# Mutating a nanobody against a GRAM domain-containing protein

Our target is a GRAM domain-containing protein from Eubacteriales, and we may be looking at just one domain of it. The site consists mostly of strands, with adjoining loops and a little helix.

Target sequence: MKKNLFIVSFCYHGLLGGDIIADDNAITYKTGKLTIPANLRNLEMKYTDIAGITEDRALFLPAVTIHMRSGESYKFVVFFARKRFCELLRSHGVM

We start from this 125-residue nanobody: QVQLQESGGGLVQAGGSLRLSCAASGRTFSSLPMGWFRQAPGKEREFVATIASFNGRTYYTDSVKGRFTISRDNAKNTVYLQMNSLKPDDTAVYYCAANDGGVFKYKDQEYYDYWGQGTQVTVSS

Numbering runs sequentially along each chain, with no antibody scheme. All the complexes are modeled, so every structure and outcome is computed rather than measured.

At the outset, the binder's CDR2 sets F54 against the target's A51, G52 and H67, while CDR3 runs along the strand from G71 to K75 and reaches F10 and Y12. Each step mutates the best design so far, which we call the reference.

## Step 1: Y111G

Relative to the reference, Y111G greatly weakens the predicted association. The binder's Y111 rests against the target's Y12, and with glycine there is no reliable pose. Removing the ring probably costs an aromatic contact, and may also loosen CDR3.

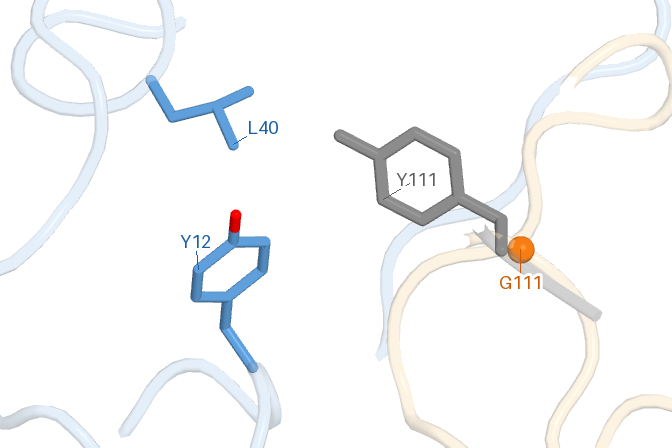
Y111G beside the target's Y12 and L40, with the old side chain in gray, the new in orange and target residues in blue. Here and below, any dashes link polar atoms that lie close in one sampled model; only those that persist from model to model count as bonds in the text.

## Step 2: E110N

From what the model says, E110N likely has little effect on binding. Neither glutamate nor asparagine makes lasting contact with the target, so the charge seems dispensable here. We keep E110.

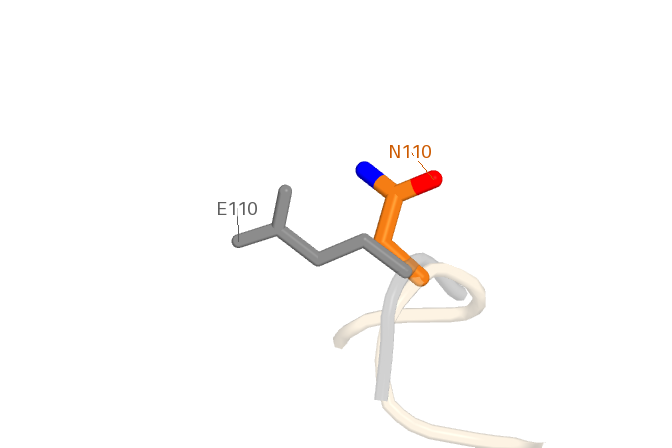
E110N, with no target residue near enough to draw.

## Step 3: G101M/K105Y

Set G101M/K105Y against the reference, and predicted binding favors the reference. In CDR3, neither G101 nor M101 engages the target steadily, and Y105 lies against the target's E72 and Y74 just as K105 does. The contacts don't explain the loss, and we keep neither mutation.

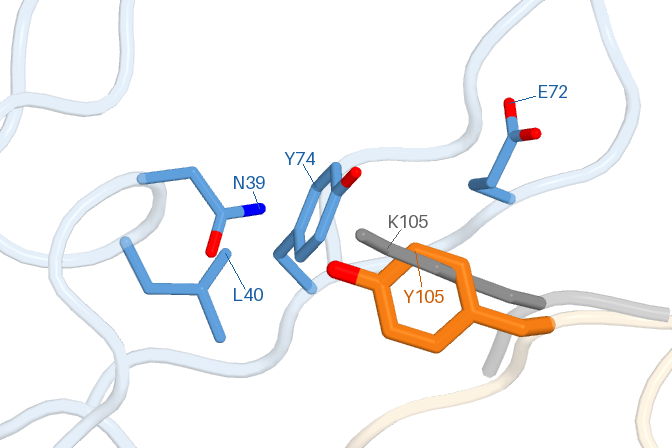
K105Y with the target's N39, L40, E72 and Y74.

## Step 4: V103S/K105Y

My guess, going by the prediction, is that V103S/K105Y strengthens binding. The binder's V103 makes nonpolar contact with the target's F10, Y12 and Y74. Serine keeps F10, hydrogen-bonds to the backbone of C11 and K75, and pairs its own backbone with C11. Y105 now lies against G71 and E72.

The surroundings shift too. The binder's G101 and E110 gain backbone hydrogen bonds to the target's K75 and H13, respectively, while G102 loses its bond to K75. The binder's R57 also no longer sits near the like-charged R69 of the target. A small hydroxyl plausibly suits these exposed backbone groups, though this step cannot divide the credit. The pair becomes our reference.

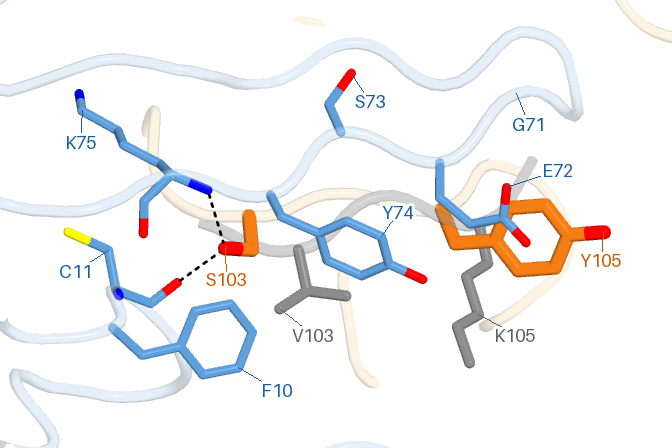
V103S/K105Y with the target's F10, C11 and G71 through K75.

## Step 5: F54T/G101E

The predicted affinity with F54T/G101E trails the reference's by a wide margin. In the reference, F54 covers the target's A51, G52 and H67, and the backbone of G101 bonds to K75. The variant has no dependable pose. The lost ring, the new charge or both could be responsible.

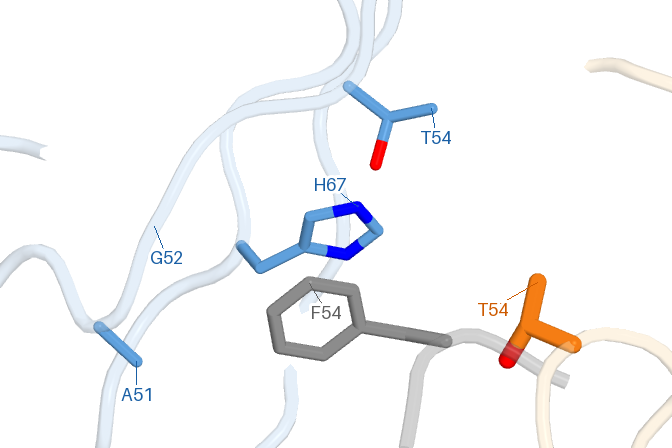
F54T with the target's A51, G52, T54 and H67.

## Step 6: G101M

Relative to the reference, G101M strengthens the modeled association, and we carry it forward. Where glycine offers a backbone bond to the target's K75, methionine lays a flexible, nonpolar side chain against Y12 and H13. The same methionine finds no steady partner in step 3, where the binder still has V103, so its value appears to depend on S103.

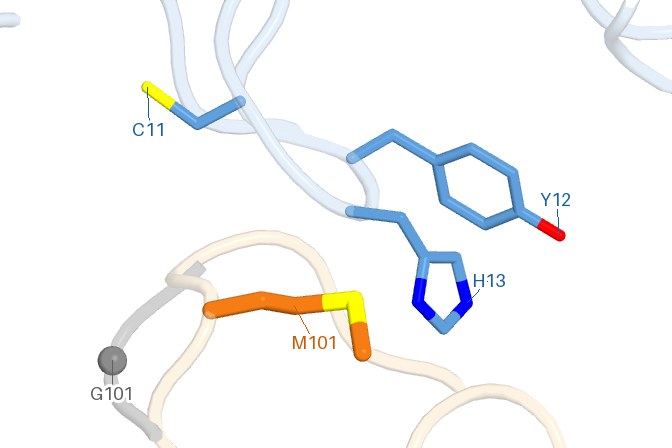
G101M with the target's C11, Y12 and H13, the old binder overlaid on the new pose.

## Step 7: E110Q

The model suggests that E110Q leaves binding about where it is. Glutamine keeps the backbone bond to the target's H13 and adds a hydrogen bond to Y12. An extra bond need not pay, perhaps because it merely replaces one with water. E110 stays.

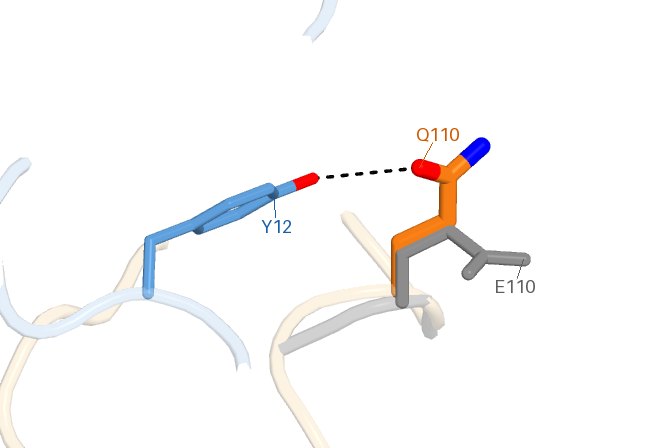
E110Q beside the target's Y12.

## Step 8: G102P/Y111F

Between G102P/Y111F and the reference, predicted binding heavily favors the reference. The binder's G102 only grazes the target's C11, T65, S73 and K75, while Y111 meets Y12. After mutation, no convincing pose emerges. Proline restricts the backbone and removes its amide hydrogen, which may disrupt the loop, but the lost hydroxyl at 111 could contribute.

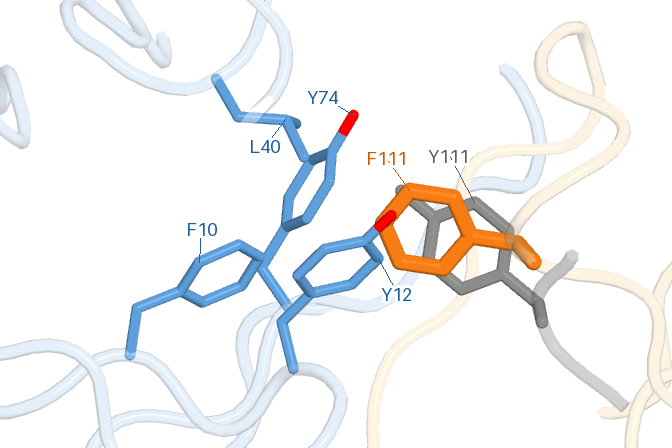
Y111F with the target's F10, Y12, L40 and Y74.

## Step 9: G102N/E110S

I expect from the prediction that G102N/E110S weakens binding sharply. N102 still only brushes the target, now toward Y12, H13 and G14, and S110 keeps the backbone bond to H13. The binder's M101 loses Y12, and Y106 replaces Y105 against G71. Since position 110 has been tolerant, I suspect the loop needs glycine's small size or flexibility at 102.

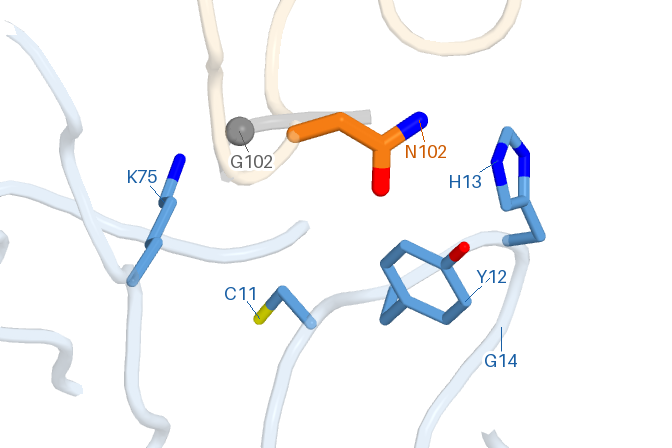
G102N with the target's C11 through G14 and K75.

## Step 10: F104Y/Y111F

The computed affinity with F104Y/Y111F falls short of the reference's. Y104 keeps its backbone pairing with the target's S73 and adds packing there, while F111 still meets Y12. However, the binder's S103 loses its backbone pairing with C11, and Y106 again takes G71 from Y105. Adding one hydroxyl and removing another seems to reseat the loop, though we cannot say which matters.

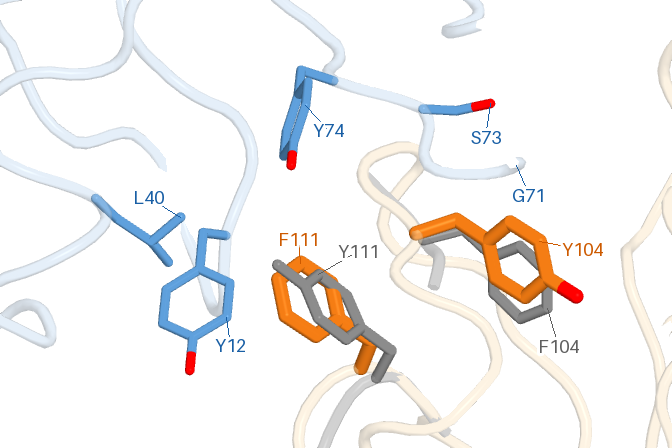
F104Y/Y111F with the target's Y12, L40, G71, S73 and Y74.

## Step 11: Y106R

Compared with the reference, Y106R greatly weakens the predicted association. The binder's Y106 has only glancing contact with the target's S70 and G71, yet arginine leaves no trustworthy pose. Such light contact hardly explains the loss. The ring may support CDR3 itself, or a positive charge may be unwelcome here.

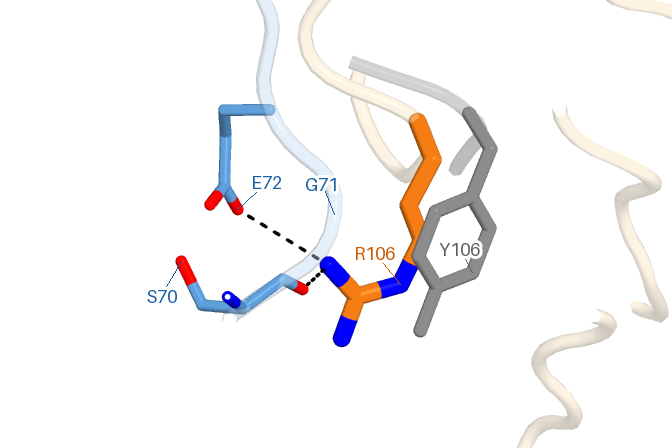
Y106R with the target's S70, G71 and E72.

## Step 12: M101G/Y111D

According to the model, M101G/Y111D likely diminishes binding. G101 gives up methionine's contact with the target's Y12 and H13 and recovers the backbone bond to K75. D111 merely skims Y12 and H13, and the binder's Y106 gains contact with G71. Both mutations strip packing from Y12, which plausibly accounts for the loss.

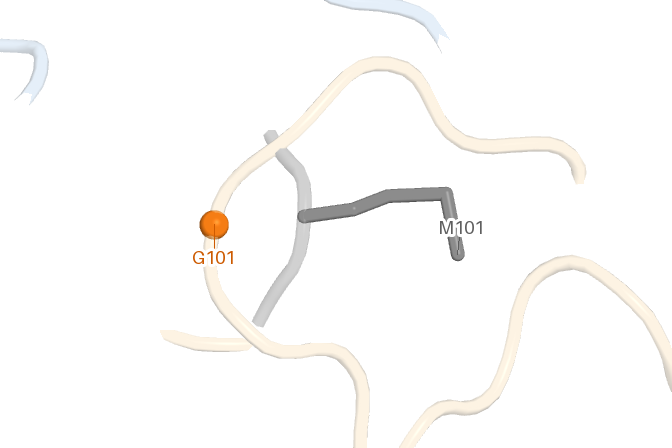
M101G, the old binder overlaid on the new pose, with no target residue near enough to draw.

## Step 13: F54W/E110I

Set F54W/E110I against the reference, and the predicted advantage goes to the variant. In the reference, F54 touches the target's G52 and H67, and the larger W54 reaches A51 as well. I110 retains the backbone bond to H13, although the binder's S103 loses its backbone pairing with C11. Wider coverage of this small-residue patch is an appealing explanation, but neither mutation is tested alone. Both enter the reference.

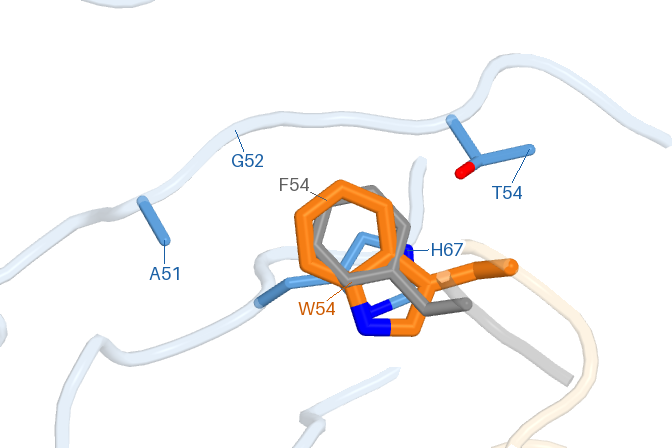
F54W with the target's A51, G52, T54 and H67.

## Step 14: I110E/Y111D

My reading of the prediction is that I110E/Y111D weakens binding severely. E110 loses the backbone bond to the target's H13, and D111 trades packing against Y12 for a hydrogen bond to H13. The binder's M101 also leaves Y12, while Y59 gains contact with G71 and F104 with S73. Neighboring carboxylates appear a poor substitute for nonpolar surface around Y12.

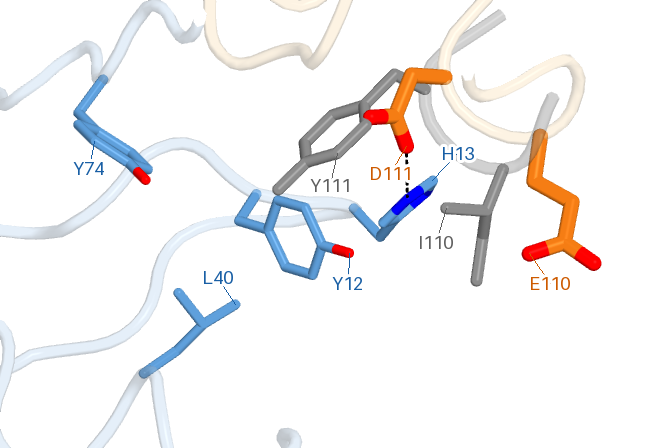
I110E/Y111D with the target's Y12, H13, L40 and Y74.

## Step 15: M101F/S103D

The affinity predicted for M101F/S103D lies far below the reference's. M101 fits against the target's Y12 and H13, and S103 bonds to the backbone of C11 and K75, but the variant yields no credible pose. Phenylalanine is more rigid than methionine, and aspartate brings a charge without serine's hydrogen-bond donor. Either might spoil the fit.

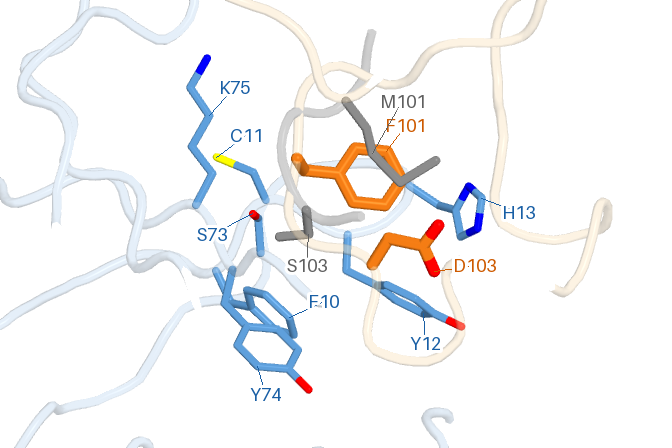
M101F/S103D with the target's F10 through H13 and S73 through K75.

## Step 16: S103V

Relative to the reference, S103V greatly weakens the modeled association. Valine touches the target's Y12 and Y74 but gives up F10 and the hydrogen bonds to C11 and K75. The binder's G102 regains its backbone pairing with K75, yet M101 and Y111 both lose Y12, and I110 loses its bond to H13. This lone reversion suggests that serine positions much of CDR3.

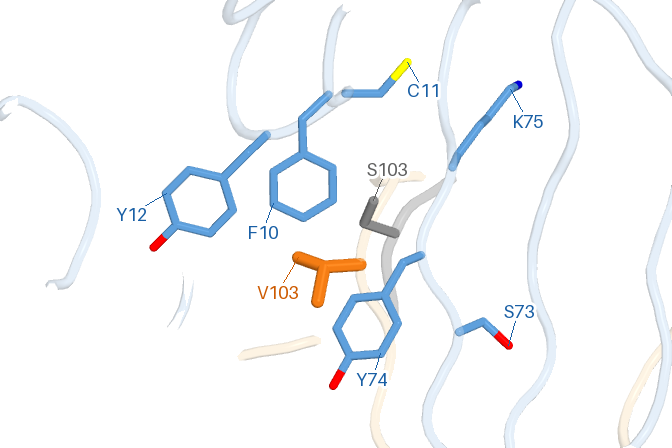
S103V with the target's F10, C11, Y12 and S73 through K75.

## Step 17: S103A

From what the model says, S103A likely diminishes binding a great deal. Alanine touches the target's F10 and Y12 and pairs its backbone with C11, but cannot make serine's side-chain bonds. The binder's M101 loses Y12 and I110 loses its bond to H13, while Y59 picks up G71. Small size is apparently not enough, which points to the hydroxyl itself.

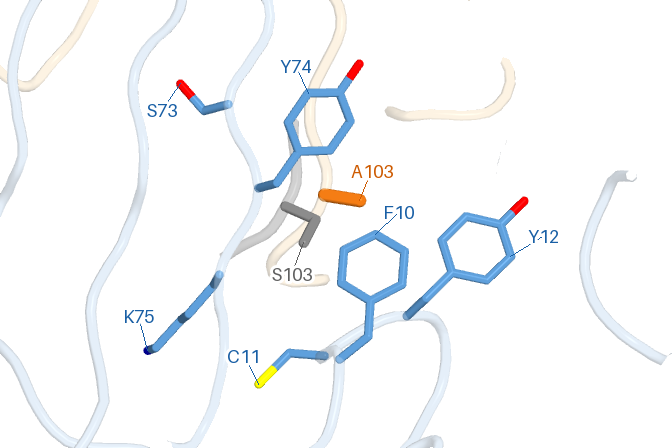
S103A with the target's F10, C11, Y12 and S73 through K75.

## Step 18: G102N/I110W

Between G102N/I110W and the reference, predicted binding strongly favors the reference. N102 again makes only faint contact, shifted toward the target's Y12 and H13, and W110 keeps the backbone bond to H13. The binder's S103 gains backbone pairing with C11 and contact with Y74, but M101 loses both Y12 and H13. As in step 9, asparagine may be displacing methionine, though tryptophan's bulk could share the blame.

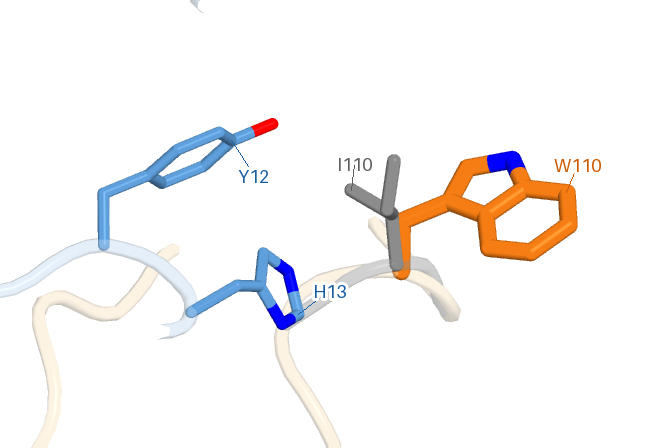
I110W with the target's Y12 and H13.

## What this target wants

The best design is the one from step 13, carrying F54W/G101M/V103S/K105Y/E110I. It has a confidently modeled interface and is predicted to bind far better than the starting nanobody.

Final sequence: QVQLQESGGGLVQAGGSLRLSCAASGRTFSSLPMGWFRQAPGKEREFVATIASWNGRTYYTDSVKGRFTISRDNAKNTVYLQMNSLKPDDTAVYYCAANDMGSFYYKDQIYYDYWGQGTQVTVSS

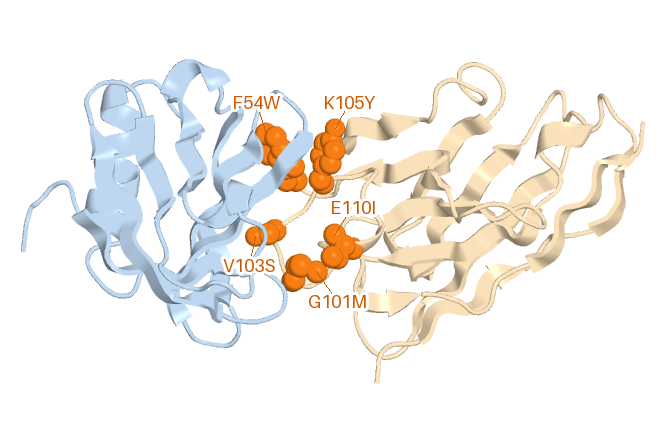
The final complex, with the target in pale blue, the binder in pale orange and side chains that differ from the start as orange spheres.

The predictions favor a CDR3 that hydrogen-bonds with the target's backbone and covers its Y12. The clearest preference is for serine at binder position 103, with its hydroxyl reaching the target's C11 and K75. With that in place, they favor flexible methionine at 101 against Y12 and H13, and tyrosine at 111 against Y12.

Around that core, the favored binder has a large aromatic at 54 over the target's A51, G52 and H67, phenylalanine at 104 pairing its backbone with S73, and tyrosine at 105 against G71 and E72. These choices are tested only in combination. Position 110 bonds to H13 through its backbone and accepts several side chains.

The predictions argue against valine or alanine at 103, glycine at 111 and arginine at 106. With less certainty, they also discourage replacing G102, shrinking residue 54, or putting acidic residues at 101, 103 or 111. Even a residue that hardly touches the target may be worth keeping.